Q: A lone histidine sits among the helical residues of this site on tubulin-specific chaperone A from Giardia intestinalis. The target sequence is: MTGSILQRAKAYEAVLVAELREIDKDAKYLQVCQRKYGDIMNIPIEHLQREFEARKALLKLLHKTIALIKDSPPCAREIWAEFEAASKEIY

The starting minibinder is: MEDEFQELFLELLDEVDEEVVSGFNPEGVPEVFKEWFELLENEGEDPEEAEEKVREALVKLFPNAPEEFIRVLLIMFKYAPRRVRIFLN

The two are predicted to dock like this:
């Protein structure tokens, strides 16, 4: 049960890392477009920055959650439920 | 959040050169947003297929826009109020 929760947490960590990498790729594309379209590209670029920061915050919360579960394995379900609730505040 | 994103989208369209958005019908914008969010809410659908449907709608909405601008718009939709997939099973 605790191991299953940790497995889910690690899978989610991989998803967040992959999404951060994709946002970086798309942001680079938008910066290239900025040379052609000018400063109007700040609108989509700033949008991606906000999405990037949200996922970074969520990843930090997830790492903290994983550490708490490892420190208190019998409480894993409660700790995970708190993570799920807090994550909805971010996103 | 949907309102905030829609405002950003329309702001971008107001700032871009007229030639890029030639033939644009602003009355269609709410429908594209509605269709996009409905496709994302239906989790049984392939996310890549949903993205392609939004791209096709954007091409119809902006018949004279270059592909690179359509991609800019699609990137904005790709990260529009996106649900975090804590429960990817």
């Amino acid at each position: 049960m605790t191991g299953s929760i940790l497995q889910r947490a690690k899978a989610y960590e991989a998803v967040l890392v992959a999404e951060l990498r994709e946002i970086d790729k798309d942001a680079k594309y938008l910066q290239v477009c900025q040379r052609k379209y000018g400063d109007i590209m700040n609108i989509p670029i700033e949008h991606l920055q906000r999405e990037f920061e949200a996922r970074k915050a969520l990843l930090k919360l997830l790492h903290k959650t994983i550490a708490l579960i490892k420190d208190s394995p019998p409480c894993a379900r409660e700790i995970w439920a708190e993570f799920e609730a807090a994550s909805k505040e971010i996103y | 959040m949907e309102d905030e994103f829609q405002e950003l989208f329309l702001e971008l369209l107001d700032e871009v050169d007229e030639e890029v958005v030639s033939g644009f019908n602003p009355e269609g914008v709410p429908e594209v947003f509605k269709e996009w969010f409905e496709l994302l809410e239906n989790e049984g659908e392939d996310p890549e297929e949903a993205e392609e449907k939004v791209r096709e709608a954007l091409v119809k909405l902006f018949p004279n826009a270059p592909e690179e601008f359509i991609r800019v718009l699609l990137i904005m939709f790709k990260y529009a109020p996106r649900r975090v997939r804590i429960f990817l099973n």

How is each change judged?

A: It is compared with the incumbent, the best design so far, and carried forward only if the variant improves on it. Structures and binding effects alike are computed, so experiments could disagree.

Q: What does Leu12Phe/Arg71Gln do?

A: The pair is predicted to be advantageous and is kept. In the binder's first helix, Phe12 retains leucine's contacts with target Ile40 and Ile43 and adds Met41 and Pro44, plausibly covering this hydrophobic patch better. Gln71 rests on target Tyr29 as arginine does, and may share the credit.

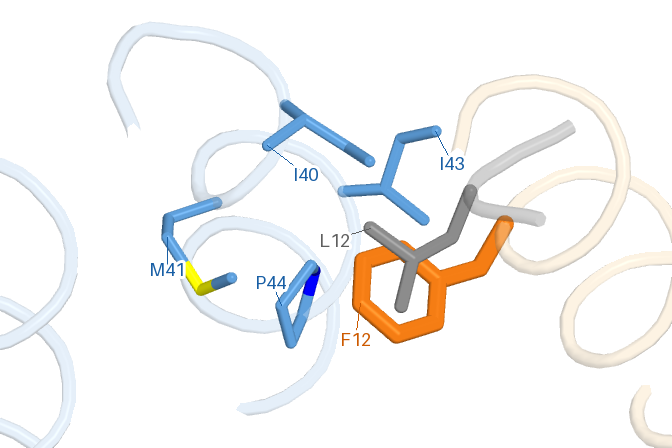
Leu12Phe by target Ile40, Met41, Ile43 and Pro44, with the old side chain gray, the new orange and target residues blue. The close-ups each come from a single predicted structure, whose polar contacts are dashed; the description keeps to bonds found in a majority of the models.

Q: And Met1Ile/Ile75Glu?

A: It is predicted to be severely damaging. Position 1 makes no lasting contact either way. In the binder's fifth helix, Glu75 loses isoleucine's contact with target Leu48 and brings negative charge beside target Asp26, which probably repels it.

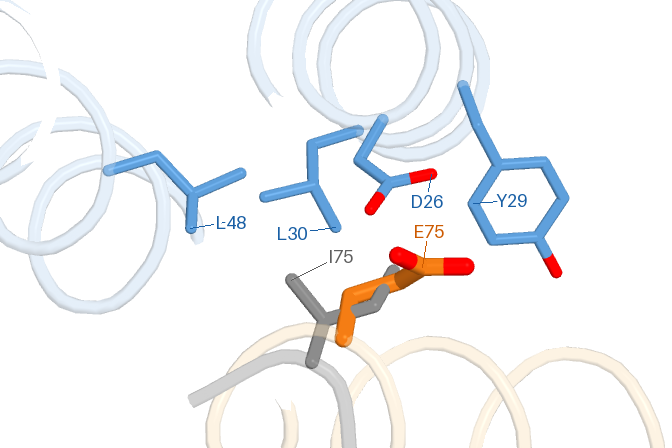
Ile75Glu with target Asp26, Tyr29, Leu30 and Leu48.

Q: What about Pro66Leu/Val72Gly?

A: This is predicted to be tolerated, leaving the incumbent in place. Loop position 66 stays peripheral. Glycine gives up valine's packing against target Leu30, Cys33, Met41 and Pro44, perhaps offset by new contacts, including binder Phe69 against target Tyr37.

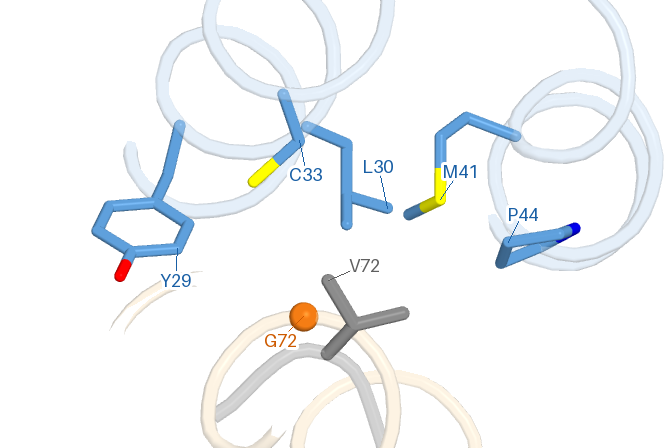
Val72Gly with target Leu30, Cys33, Met41 and Pro44.

Q: How does Phe5Glu/Ile75Leu fare?

A: The prediction is that it is damaging. Neither residue at position 5 engages the target steadily. Leu75 keeps target Asp26, Tyr29 and Leu30 but misses Leu48, so isoleucine's shape may matter as well as its hydrophobicity.

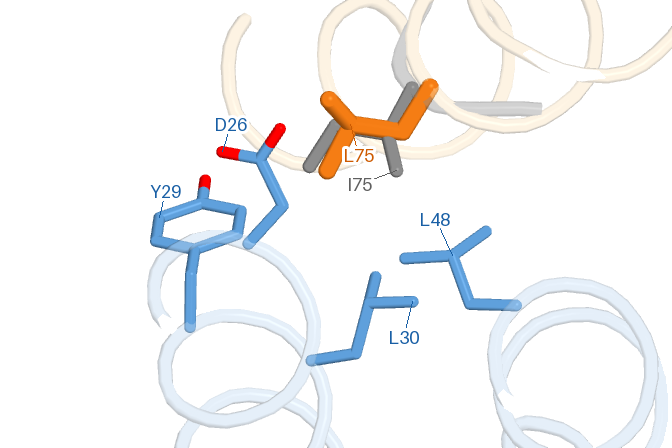
Ile75Leu with target Asp26, Tyr29, Leu30 and Leu48.

Q: What comes of Phe69Tyr/Ile86Leu?

A: Predicted to be advantageous, both changes join the incumbent. Tyr69 settles against target Tyr37 and Met41, where phenylalanine has no stable hold, while Leu86 loses isoleucine's contact with target Tyr12. The added aromatic packing seems the likelier cause.

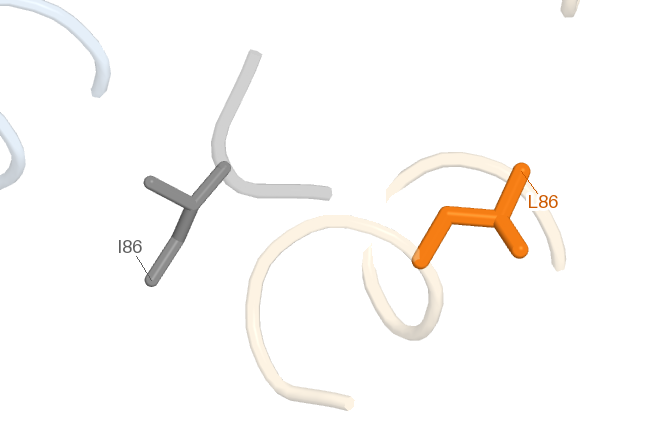
Ile86Leu, with the old binder overlaid on the new pose and no target residue near enough to draw.

Q: And Glu11Gln/Glu68Arg?

A: That round is predicted to be very damaging. Position 11 still touches target Ile43. Arg68, however, loses glutamate's salt bridge to target Lys36 and hydrogen bond to target Tyr37, suggesting that an acid suits this spot beside the lysine.

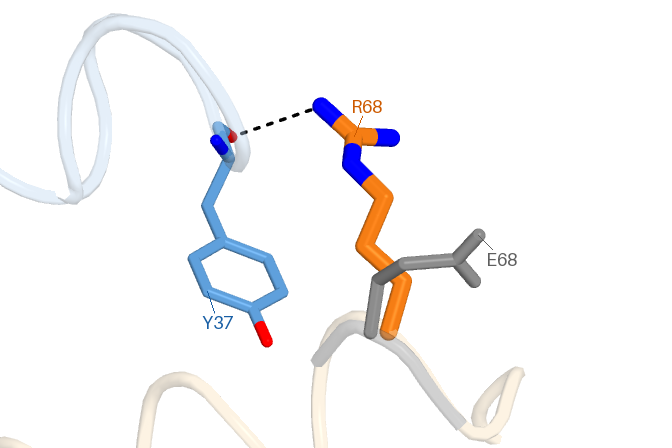
Glu68Arg with target Tyr37, the old binder overlaid on the new pose.

Q: What happens with Met76Asn/Tyr79Arg?

A: It is predicted to be severely damaging. In the incumbent, Met76 lies against target Pro44, while Tyr79 touches target Ile23 and Leu48 and hydrogen-bonds with Glu22, Asp26 and His47. The variant cannot be placed reliably on the target, so its contacts are unknown.

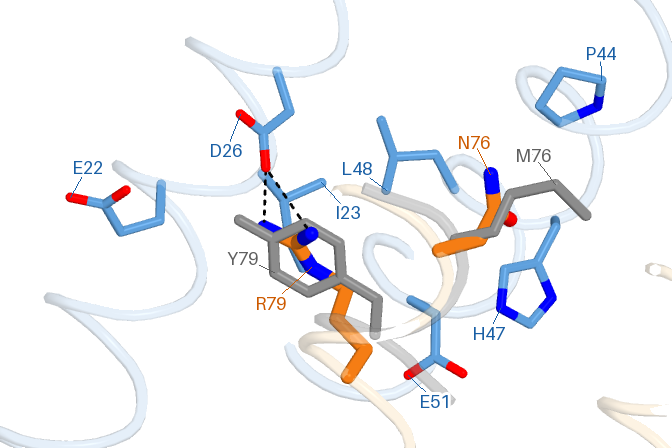
Met76Asn/Tyr79Arg with target Ile23, Asp26, Pro44, His47 and Leu48.

Q: How about Leu8Ile/Val72Ile?

A: This pair is predicted to be tolerated, and is not adopted. Ile72 meets the same target residues as valine, so a little extra bulk appears to fit. Ile8 only grazes target Ile43 and His47, where leucine packs, at no evident net cost.

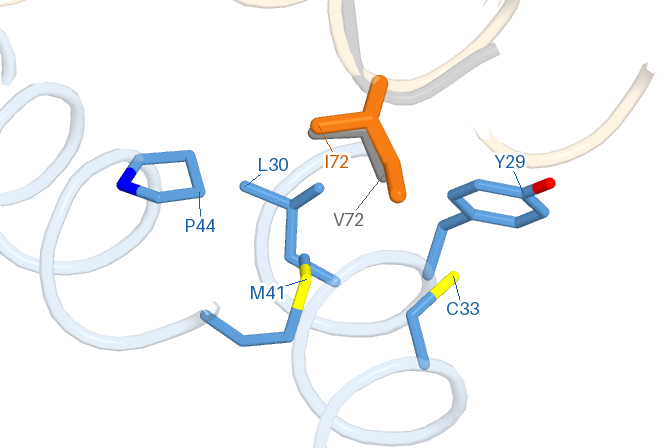
Val72Ile with target Leu30, Cys33, Met41 and Pro44.

Q: And Phe33Tyr/Tyr69Phe/Val84Glu?

A: Together they are predicted to be damaging. Binder position 33 has no steady contact either way. Phe69 lets go of target Tyr37 and Met41, and Glu84 loses valine's packing against target Arg55 and Tyr91. Either loss could be responsible.

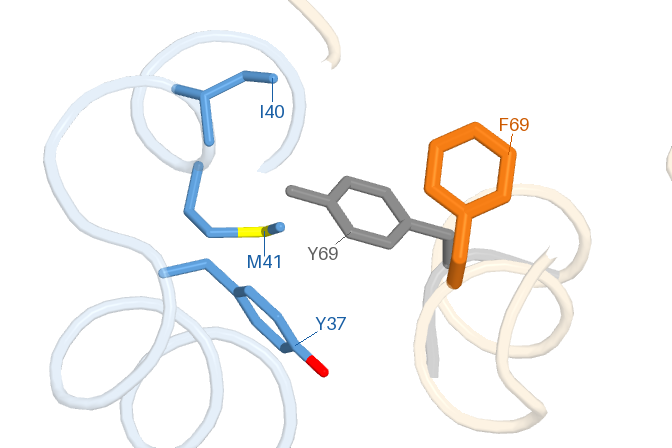
Tyr69Phe with target Tyr37, Ile40 and Met41.

Q: What does Phe12Trp/Glu15Phe give?

A: The result is predicted to be damaging. Trp12 trades packing against target Ile40 for a hydrogen bond to its backbone, keeping Met41, Ile43 and Pro44. Phe15 touches target Ile40 and Ile43 just as glutamate does. These similar contacts do not clearly explain the decline.

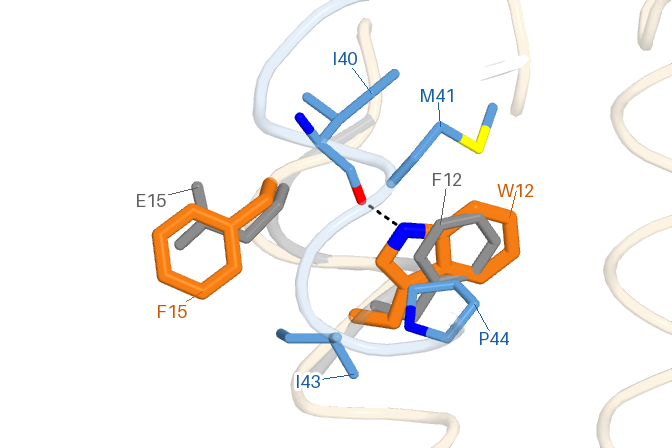
Phe12Trp/Glu15Phe with target Ile40, Met41, Ile43 and Pro44.

Q: What about Asn64Thr/Tyr79Asn/Phe87Lys?

A: The trio is predicted to be advantageous and is carried forward. Asn79 keeps target His47 and Leu48 but gives up Glu22, Ile23 and Asp26. Lys87 loses phenylalanine's contact with target Tyr12, and position 64 stays unengaged. Elsewhere, salt bridges form from binder Lys78 to target Glu22 and from binder Arg82 to target Glu19. The smaller Asn79 may let these basic residues approach the acids, though no change is tested alone.

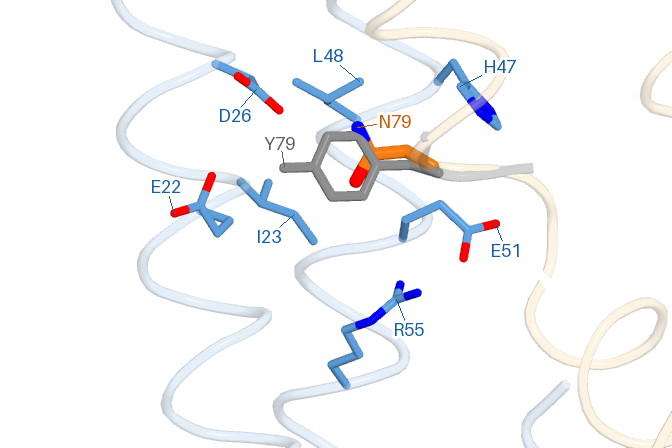
Tyr79Asn with target Glu22, Ile23, Asp26, His47 and Leu48.

Q: And Val72Tyr/Met76Gln?

A: This is predicted to be severely damaging. The incumbent's Val72 and Met76 together cover target Leu30, Met41 and Pro44, while the variant has no dependable placement. Tyrosine may be too bulky, and this is the second such result involving a polar amide at position 76.

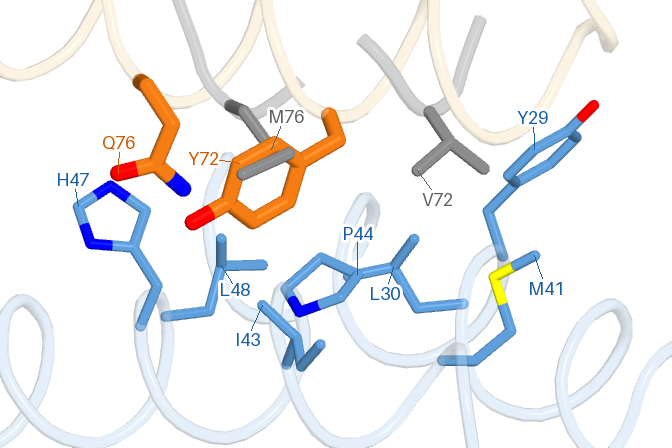
Val72Tyr/Met76Gln overlaid on the earlier design's pose, with target Leu30, Met41 and Pro44.

Q: How does Phe5Tyr/Tyr69Phe do?

A: It is predicted to be very damaging. Tyr5 gains a contact with target His47, but Phe69 again loses target Tyr37 and Met41, and binder Arg82 parts from target Glu19. The repetition points to position 69, although both reversions come with other changes.

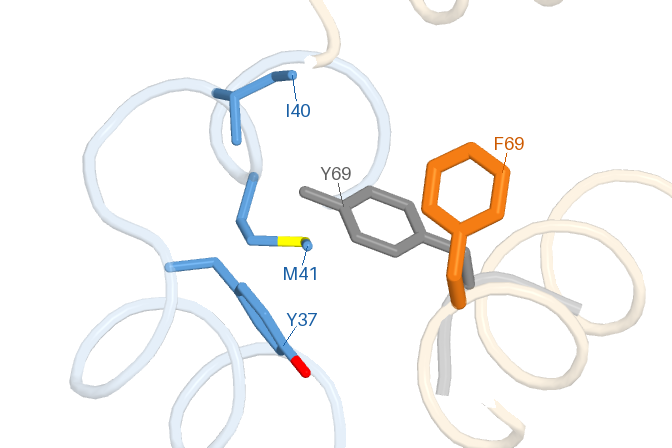
Tyr69Phe with target Tyr37, Ile40 and Met41.

Q: What of Ala80Asp/Arg83Leu?

A: The pair is predicted to be tolerated, so the incumbent stands. Ala80 only brushes target His47 and Glu51, and Arg83 target Tyr91. Their replacements touch even less, so there is apparently little to lose in this pose.

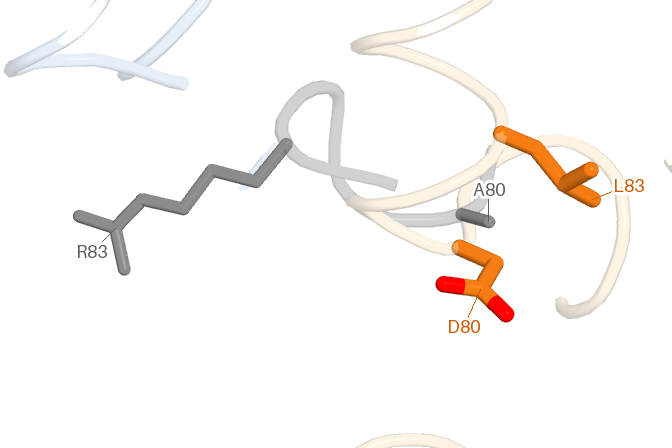
Ala80Asp/Arg83Leu, with the old binder overlaid on the new pose and no target residue near enough to draw.

Q: And Tyr69Trp/Pro81Val?

A: This round is predicted to be advantageous and supplies the new incumbent. Trp69 keeps target Tyr37 and Met41 and adds Ile40, plausibly through its broader ring. Val81 loses proline's faint contacts with target His47 and Glu51, but removing proline may steady the helix. Binder Glu4 also gains a salt bridge to target Arg50, and binder Phe5 meets target His47.

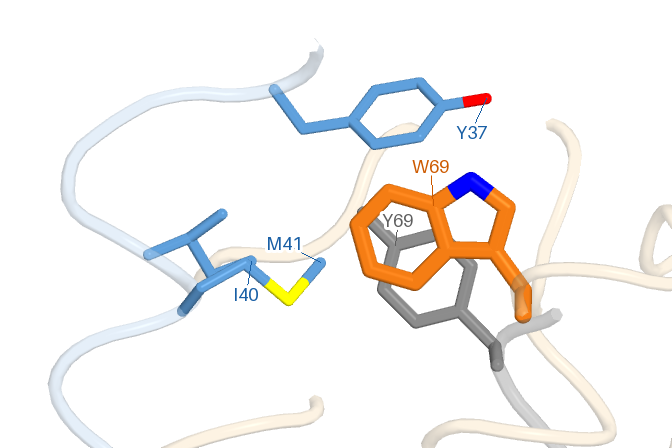
Tyr69Trp with target Tyr37, Ile40 and Met41.

Q: What follows from Val72Met/Arg83Asn?

A: It is predicted to be severely damaging. Met72 touches target Leu30 and Met41 as valine does. Arg83, however, forms a salt bridge with target Glu51 in this incumbent, which neutral asparagine cannot replace. The bridge from binder Glu4 to target Arg50 also disappears. Lost charge pairing, methionine's length or both may be at fault.

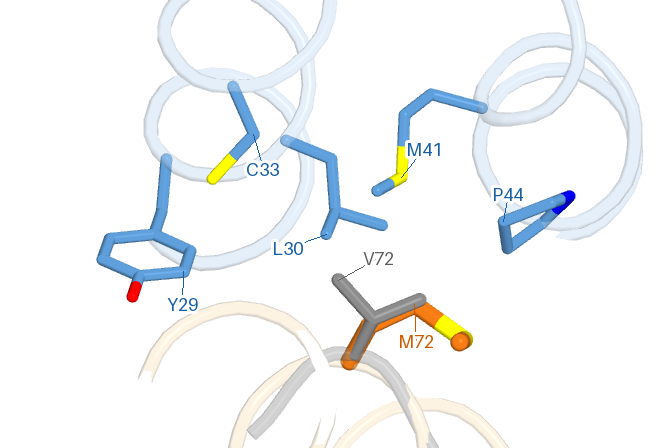
Val72Met with target Tyr29, Leu30, Cys33, Met41 and Pro44.

Q: How about Glu11Asp/Asn89Gln?

A: Predicted to be advantageous, the pair is kept. Asp11 drops glutamate's contact with target Ile43. At the binder's tail, Asn89 only skims target Tyr91, whereas Gln89 lies against target Tyr12 and hydrogen-bonds to it. The extra methylene may provide the reach.

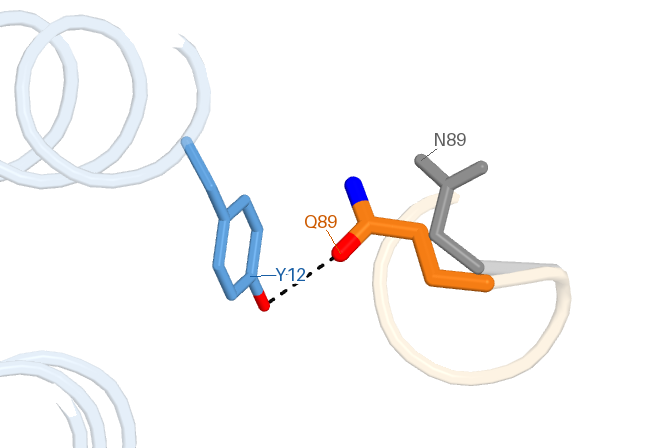
Asn89Gln with target Tyr12.

Q: And Glu4Ile/Leu8Gln/Trp69Tyr?

A: The combination is predicted to be very damaging. Each change removes something: Ile4 loses the salt bridge to target Arg50, Gln8 the packing against target Ile43, and Tyr69 the reach to target Ile40. Binder Asn79 also loses its hydrogen bonds to target His47.

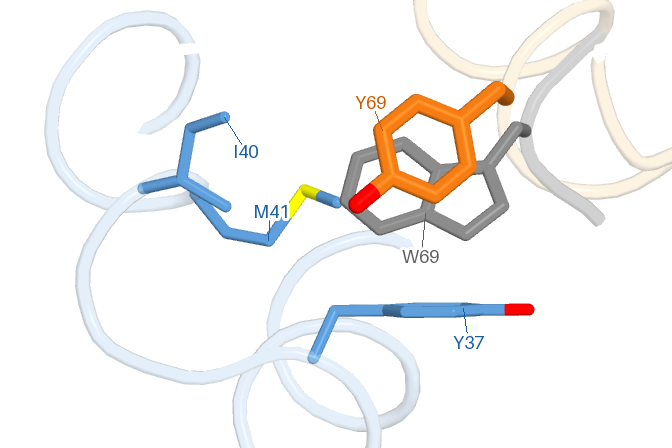
Trp69Tyr with target Tyr37, Ile40 and Met41.

Q: What does Leu8Gln/Trp69Tyr do?

A: It too is predicted to be very damaging, so the harm does not require replacing Glu4. Gln8 leaves target Ile43 and His47, Tyr69 keeps only target Tyr37, and binder Phe12 slips off target Ile43 and Pro44. Eroded hydrophobic packing is the likely cause, though the two changes cannot be separated.

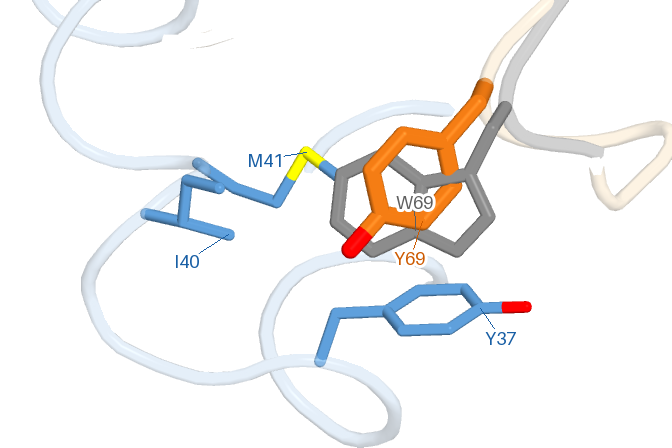
Trp69Tyr with target Tyr37, Ile40 and Met41.

Q: Which design is best overall?

A: The incumbent that emerges from Glu11Asp/Asn89Gln is predicted to be far better than the start, with a confidently modelled interface. It carries Glu11Asp/Leu12Phe/Asn64Thr/Phe69Trp/Arg71Gln/Tyr79Asn/Pro81Val/Ile86Leu/Phe87Lys/Asn89Gln, and its sequence is: MEDEFQELFLDFLDEVDEEVVSGFNPEGVPEVFKEWFELLENEGEDPEEAEEKVREALVKLFPTAPEEWIQVLLIMFKNAVRRVRLKLQ

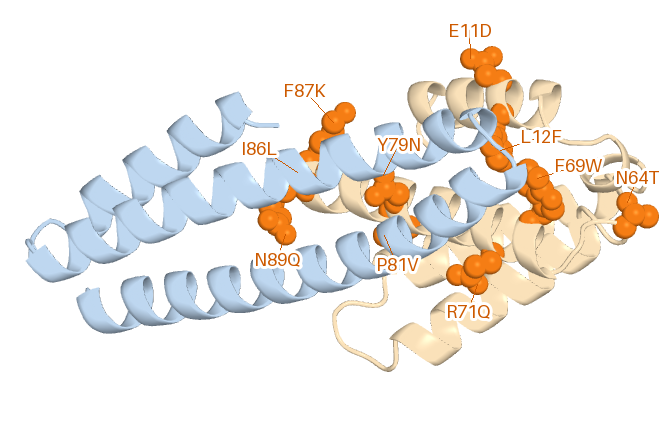
The whole final complex, with the target pale blue, the binder pale orange and side chains that differ from the start as orange spheres.

Q: What does this target want from a binder?

A: The predictions favor hydrophobic cover over target Tyr37, Ile40, Met41, Ile43 and Pro44, provided by an aliphatic residue at binder position 8, phenylalanine at 12, tryptophan at 69 and methionine at 76. Beside target Leu30, they favor isoleucine at binder position 75 and a compact residue at 72.

Around that core they favor matched polar partners: binder Glu4 with target Arg50, Glu68 with target Lys36, Lys78 and Arg82 with target Asp26, and Arg83 with target Glu51. The binder's amides at 79 and 89 hydrogen-bond to target His47 and Tyr12 respectively.

They disfavor an acid at binder position 75, arginine at 68, phenylalanine at 69, polar amides at 8 or 76, and tyrosine or methionine at 72. Because every round combines changes, each of these preferences remains an inference.